Q: Which surface of the target, a stress protein from Sphingomonadaceae, does this 87-residue minibinder cover?

Target: MMQKTGWMCAIPVMAALVALGTSPAQATEMKGKFIHHVYFWLKHPNNIQDREKLVTGLKTLASIKTIRAHHIGKPAATDRPVIDRSYSISWMLVFDNKADQDAYQVDPVHLAFVEKVSPVWDRVIVYDSEAID

Starting binder: MNLDPLSEESQKAIREAAKILDEIVKENPNLSPSEYIDILAEKLKDKGGTPARIAIVYGAKAITGDDEEEFREIIRKQGKDEPQFLV

The predicted pose of the binder on its target:
């Protein structure tokens, strides 16, 4: 059969093609992680200085050592009925566990952020989640 | 804990609260850390604002020492009426 005899002569080619073609692109599960997700409503959503103060303040938090990953976002250009686009800025953090998030909350860098920046926001909603497994 | 990120107003409030807490402990022996912080928070209620809230966090840390679980419970209790503070 062409497969078997060609396979022996083409083993390096077929193995190379499999190796080249079979590196799976898989989503990485954040197993065991704690996610802290914050949505801010600015007092004045169209005030650029207030928005920049919030975003700049959030960037200072990224130095806190317990943070594993972060994302600063704005409402995406999506409009399905289940989408709530009413917030101004989103802030998402990944921690190893709840204790690391608790330490973040009372870190002097975080407390200074709240002290300096909280006057610009009207409302905050937080979704804290633990990995199911 | 490095206080340098905090405003001078908050650093002053922390030092003031430490003195007040020392007096509370002297005047009220044999209370729990949570009870001491309840008294501290009551004494600071008229100061208001973020510096007072930060000072309570540091007072709680000082009075609980190495007991991280008790510290977290005190901070959770004190934050019930200020949902926009620890974000």
């Amino acid at each position: 059969m062409m497969q078997k005899t060609g396979w022996m002569c083409a083993i390096p080619v077929m193995a190379a093609l499999v190796a080249l073609g079979t590196s799976p692109a898989q989503a990485t599960e954040m197993k065991g992680k704690f996610i802290h997700h914050v949505y801010f409503w600015l007092k004045h959503p169209n005030n650029i200085q207030d928005r920049e103060k919030l975003v700049t303040g959030l960037k200072t938090l990224a130095s806190i050592k317990t943070i594993r990953a972060h994302h600063i976002g704005k409402p995406a250009a999506t409009d399905r009925p289940v989408i709530d686009r009413s917030y101004s800025i989103s802030w998402m953090l990944v921690f190893d566990n709840k204790a690391d998030q608790d330490a973040y909350q009372v870190d002097p860098v975080h407390l200074a952020f709240v002290e300096k920046v909280s006057p610009v926001w009207d409302r905050v909603i937080v979704y804290d989640s633990e990995a199911i497994d | 804990m490095n206080l340098d990120p905090l405003s001078e107003e908050s650093q002053k409030a922390i030092r003031e609260a430490a003195k007040i807490l020392d007096e509370i402990v002297k005047e009220n022996p044999n209370l729990s850390p949570s009870e001491y912080i309840d008294i501290l928070a009551e004494k600071l209620k008229d100061k208001g604002g973020t510096p007072a809230r930060i000072a309570i966090v540091y007072g709680a840390k000082a009075i609980t020492g190495d007991d991280e679980e008790e510290f977290r419970e005190i901070i959770r209790k004190q934050g019930k009426d200020e949902p926009q503070f620890l974000v």

A: It covers a helical face running from target K98 to E115, and its C-terminal tail reaches target H36, W121 and V124, in and beside the strands. All structures and binding outcomes here are computed, not measured.

Q: With the starting design as the baseline, is complex formation favoured or disfavoured by P5S, S7E and V57I?

A: Disfavoured, by prediction, with no reliable pose. Binder P5 originally rests on target P108 and V109, and binder V57 on target V106. Loop residue S7 hydrogen-bonds to target E115, which a glutamate might repel.

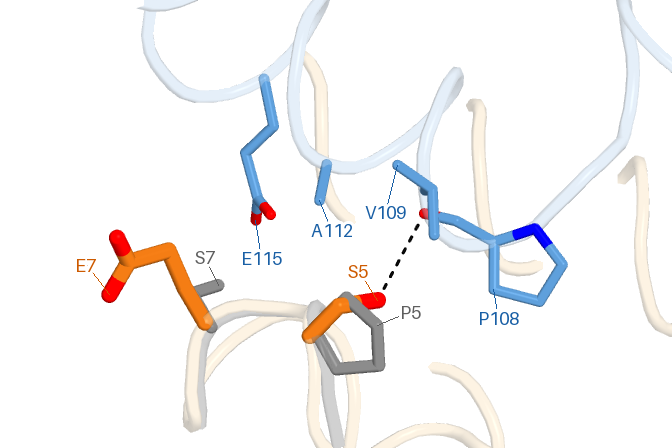
P5S and S7E near target P108, V109, A112 and E115, with old side chains gray, new ones orange and target residues blue. Dashes in these pictures mark polar contacts in a single prediction; only those that persist from model to model count as bonds in the text.

Q: Are L6A, I54T, F71R and F85M deleterious to binding?

A: Yes, severely, in the prediction, and the pose is uncertain. The original side chains cover target V106, L111, A112 and V114, so smaller or more polar replacements probably suit this hydrophobic patch poorly.

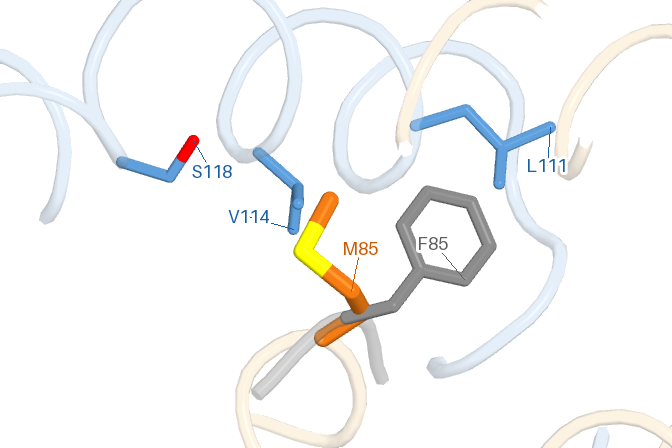
F85M near target L111, V114 and S118.

Q: What outcome is expected from M1F, T50I, R72F and V87I?

A: Likely improved, and this variant becomes the baseline. In helix 4, F72 gives up arginine's salt bridge to target D102, but packs against D102 and V106 and removes a positive charge near target K98. Terminal I87 adds target F40, I50 stays against target E115, and F1 only grazes the target. Extra hydrophobic contact may explain the gain, though no substitution is isolated.

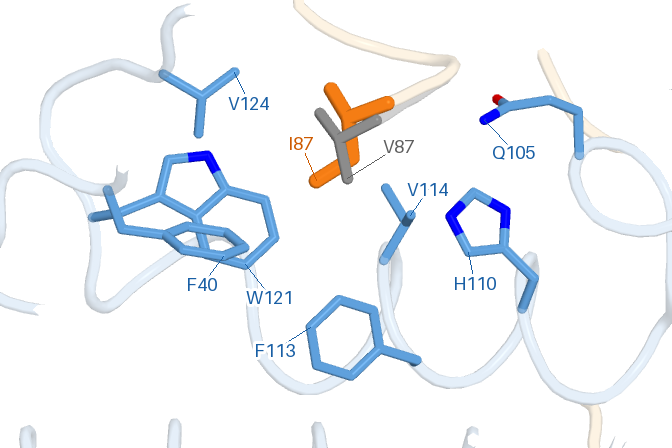
V87I among target F40, V114, W121 and V124.

Q: Say we engineer in I54V, Y58W, F72L and Q84N. Gain, loss, or no real change?

A: A large predicted loss. The smaller V54 no longer reaches target E115, L72 loses target V106, and N84 drops the hydrogen bond to the backbone of target V124. W58 finds no lasting contact. The shortened side chains plausibly fail to span the interface.

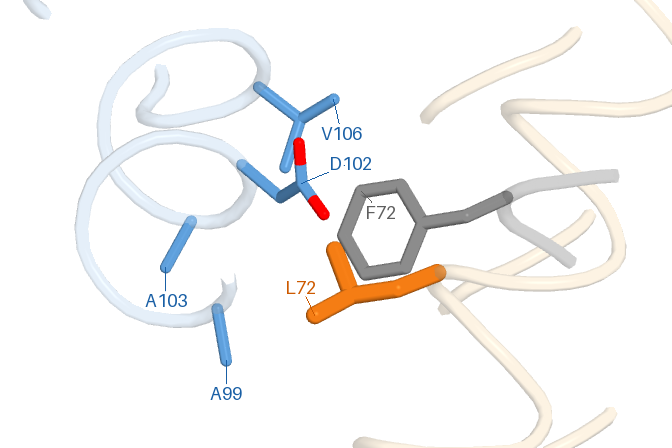
F72L beside target D102, A103 and V106.

Q: Are P51E, R53W and E82N favourable or unfavourable?

A: Favourable, as modelled, so they are carried forward. Their own contacts hardly explain it: E51 sits near the like-charged target E115, W53 brushes target L111, and N82 has no stable partner. The benefit may be indirect, since binder I50, F72 and I75 gain packing on target V114, A103 and V106 respectively, although binder Q84 loses its hydrogen bond.

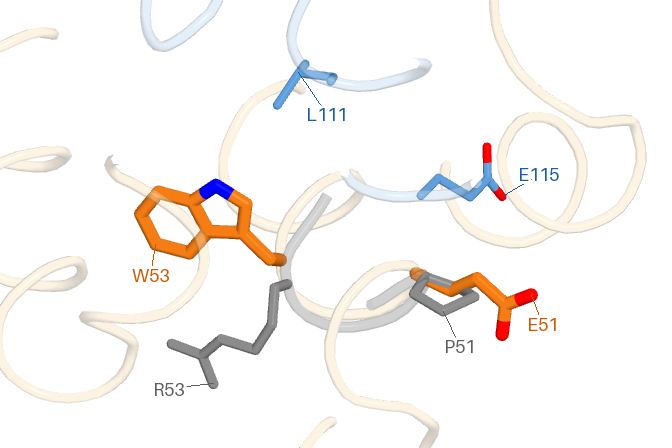
P51E and R53W near target L111 and E115.

Q: Is the binder improved by N82F, Q84L and I87V?

A: It appears so computationally, making this the new baseline. In the tail, L84 lies against target R123 and hydrogen-bonds through its backbone to target W121. V87 trades target V114 for V38, while F82 makes no lasting contact. Binder F85 gains target S118, and binder E51 is no longer close to target E115. A better-seated tail may be responsible.

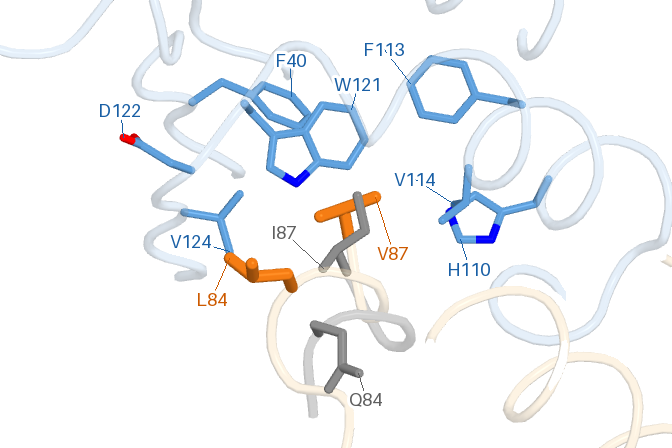
I87V and Q84L with target F40, W121, D122 and V124.

Q: Do I54L, L84H and V87Y favour or disfavour complex formation?

A: They are predicted to disfavour it strongly. Y87 loses valine's packing on target V38 and F40, suggesting that the ring is too bulky for that pocket. H84 gives up target W121 and R123, and L54 loses target E115.

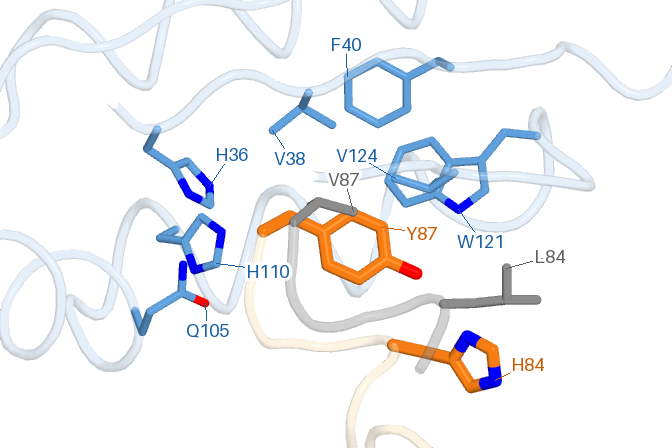
V87Y and L84H with target H36, V38, F40 and W121.

Q: Is the combination L3A, D4E, F72G and F85W deleterious?

A: Yes, highly so in the model. Glycine removes the ring covering target D102, A103 and V106. W85 leaves target V114 and S118, and neighbouring binder L84 loses its hold, perhaps because the larger ring displaces the tail. Binder positions 3 and 4 have no stable contacts either way.

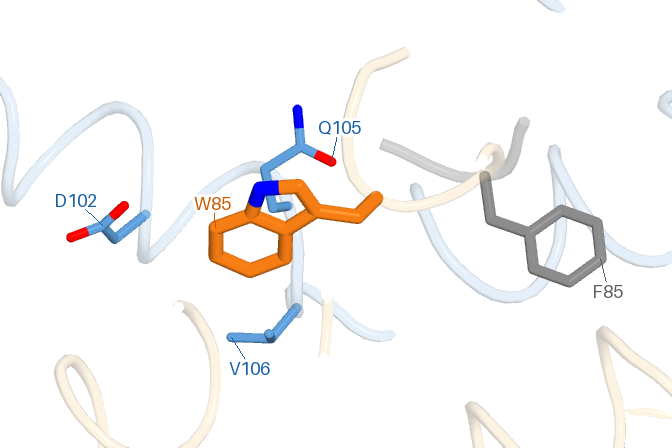
F85W near target D102, Q105 and V106, with the old binder laid onto the new pose.

Q: How should W53A, F71Y and L86N compare with the baseline?

A: Binding is expected to be greatly impaired. Binder W53 and L86 touch the target only lightly, and Y71 keeps target V106. However, binder L84 loses target W121 and R123, and binder F85 loses target V114, so leucine at 86 may help position its neighbours.

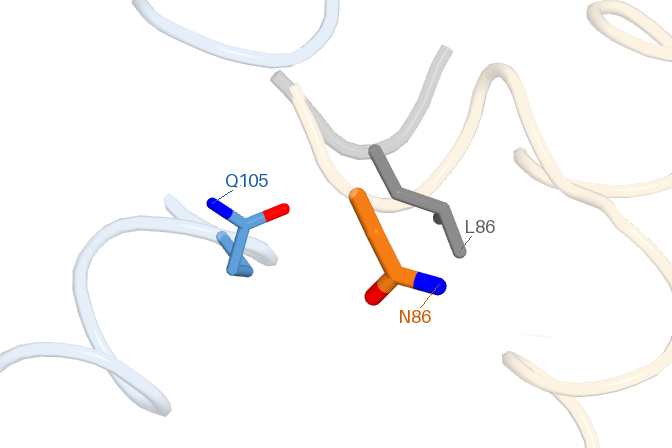
L86N beside target Q105.

Q: Suppose we introduce S7A, Y58D, L86M and V87Q. Gain, loss, or neither?

A: A heavy computed loss, without a trustworthy pose. Alanine lacks the hydroxyl that binder S7 offers target E115, and glutamine brings a polar amide to the position facing target V38, F40 and W121. Either could contribute.

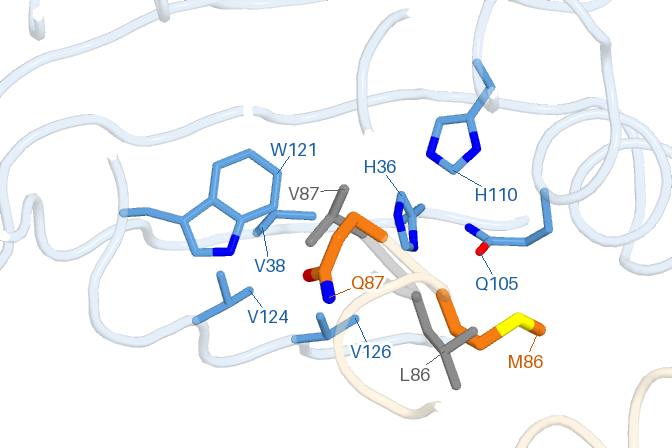
V87Q and L86M with target H36, V38, W121 and V126.

Q: Would S7Y, V57M, L86T and V87N be favourable or unfavourable?

A: Very unfavourable, the prediction says. No dependable pose emerges, so the cause is unclear, but this variant again replaces the serine bonded to target E115 and makes the binder's terminal side chain polar.

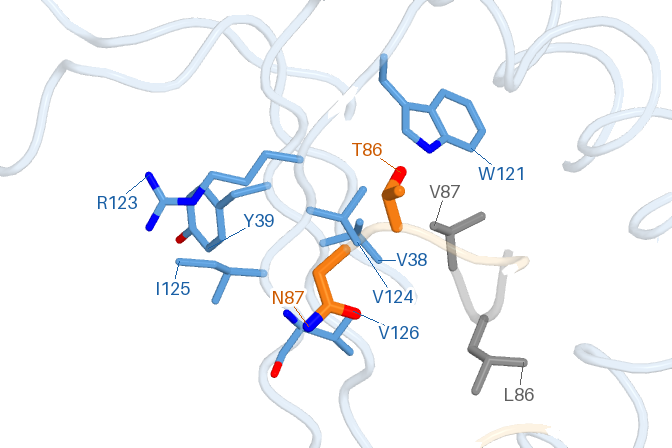
V87N and L86T near target V38, W121, V124 and V126, with the variant laid onto the earlier design's pose.

Q: Do L3H, S7L, F71T and L84F improve the binder?

A: It appears not; predicted binding worsens sharply. L7 keeps the backbone hydrogen bond to target E115 but loses the side-chain one. T71 still meets target V106, while F84 shifts from target R123 to D122 and V124. Binder L6, V57 and F72 lose packing, which new contacts elsewhere apparently fail to offset.

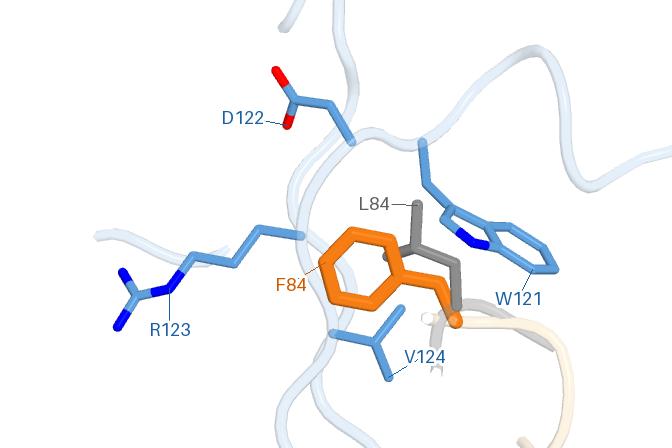
L84F beside target W121, D122, R123 and V124.

Q: Is complex formation favoured or disfavoured by L6A, S7F, R76K and F85Y?

A: Disfavoured, as computed. A6 loses leucine's packing on target L111 and A112, F7 loses the hydrogen bonds to target E115, and K76 lacks arginine's salt bridge to target D102. Y85 retains target V114 and S118, so the other substitutions seem likelier causes.

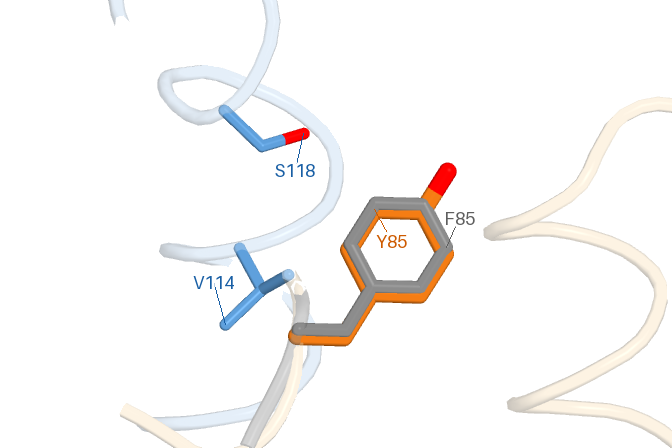
F85Y beside target V114 and S118.

Q: Are R15E, A18L, I54A and V57A deleterious?

A: Yes, the modelled penalty is large. Binder positions 15 and 18 make no stable target contact. In helix 3, A54 loses target L111 and E115, and A57 merely skims target V106, which binder F72 and I75 also release. Alanine seems too small to fill this hydrophobic seam.

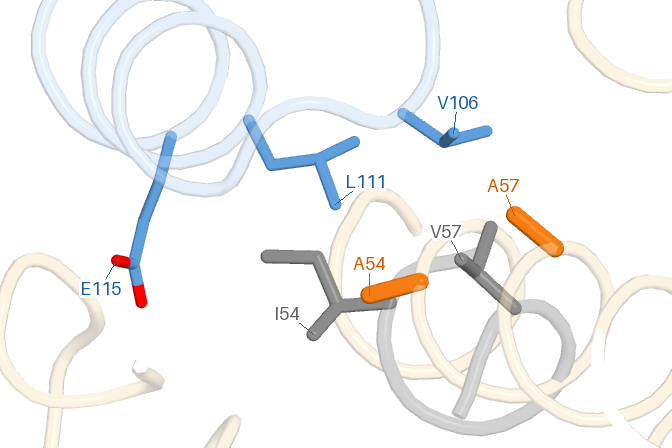
V57A and I54A facing target V106, L111 and E115.

Q: What is the expected outcome of E27K, F72I, P83L and L84Q?

A: Likely impaired relative to the baseline. I72 reaches target D102 but not A103 or V106, and Q84 keeps the backbone bond to target W121 without packing on R123. K27 and L83 have no steady partners, so lost packing is the plausible cause.

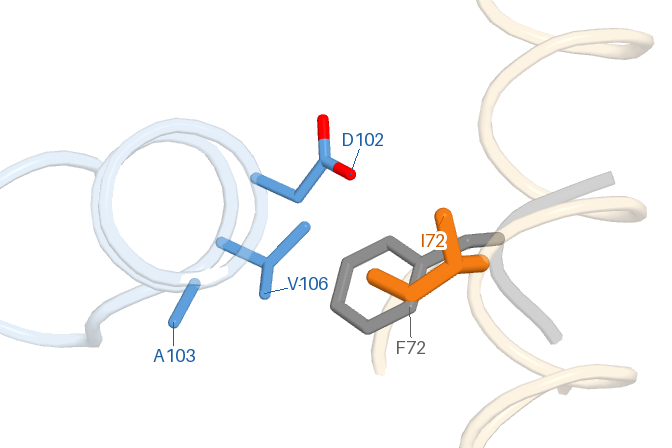
F72I beside target D102, A103 and V106.

Q: Say we make D4Y, S7K and V87Q. Gain, loss, or no real change?

A: A large loss is predicted. K7 loses serine's side-chain hydrogen bond and, despite its charge, forms no salt bridge with target E115. Q87 still lies against target V38, F40 and W121 but loses V124, and burying its amide is probably costly. Y4 does not engage the target.

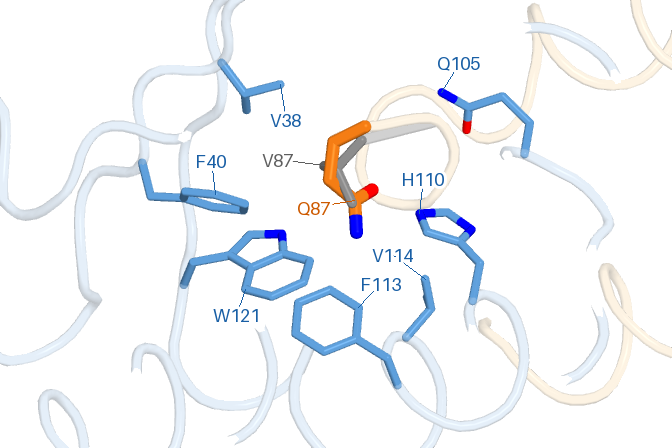
V87Q among target V38, F40, H110 and W121.

Q: Which design is best overall?

A: The baseline carrying M1F, T50I, P51E, R53W, R72F, E82F and Q84L, with valine restored at 87. It is predicted to bind far better than the start, through a confidently modelled interface.

Its sequence: FNLDPLSEESQKAIREAAKILDEIVKENPNLSPSEYIDILAEKLKDKGGIEAWIAIVYGAKAITGDDEEEFFEIIRKQGKDFPLFLV

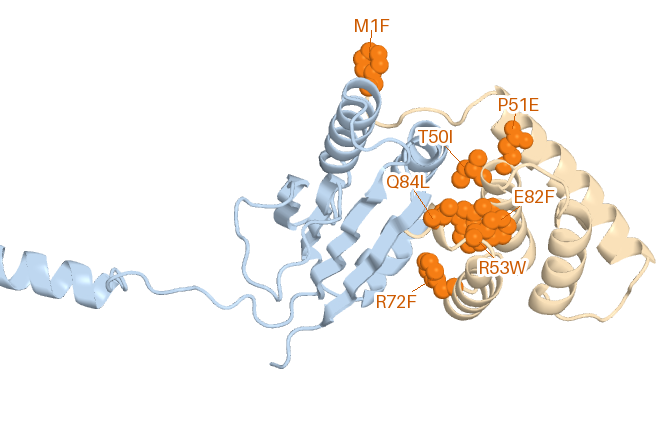
The final complex, with the target pale blue, the binder pale orange and side chains that differ from the start as orange spheres.

Q: What does this target want from a binder?

A: The predictions favour hydrophobic cover over target V106, L111 and V114, supplied by binder L6, I50, I54, V57 and I75 and phenylalanines at 71, 72 and 85. At the edges, they favour binder S7 and S10 hydrogen-bonding to target E115, and binder R76 pairing with target D102. The tail does best with backbone hydrogen bonds to the target, leucine at 84, and a compact branched hydrophobe at 87, in the pocket of target V38, F40, W121 and V124.

Because the substitutions come in groups, individual preferences are inferences. Still, the predictions argue against shrinking binder positions 6, 54 or 72, replacing the serine at 7, or putting a polar or bulky side chain at 87.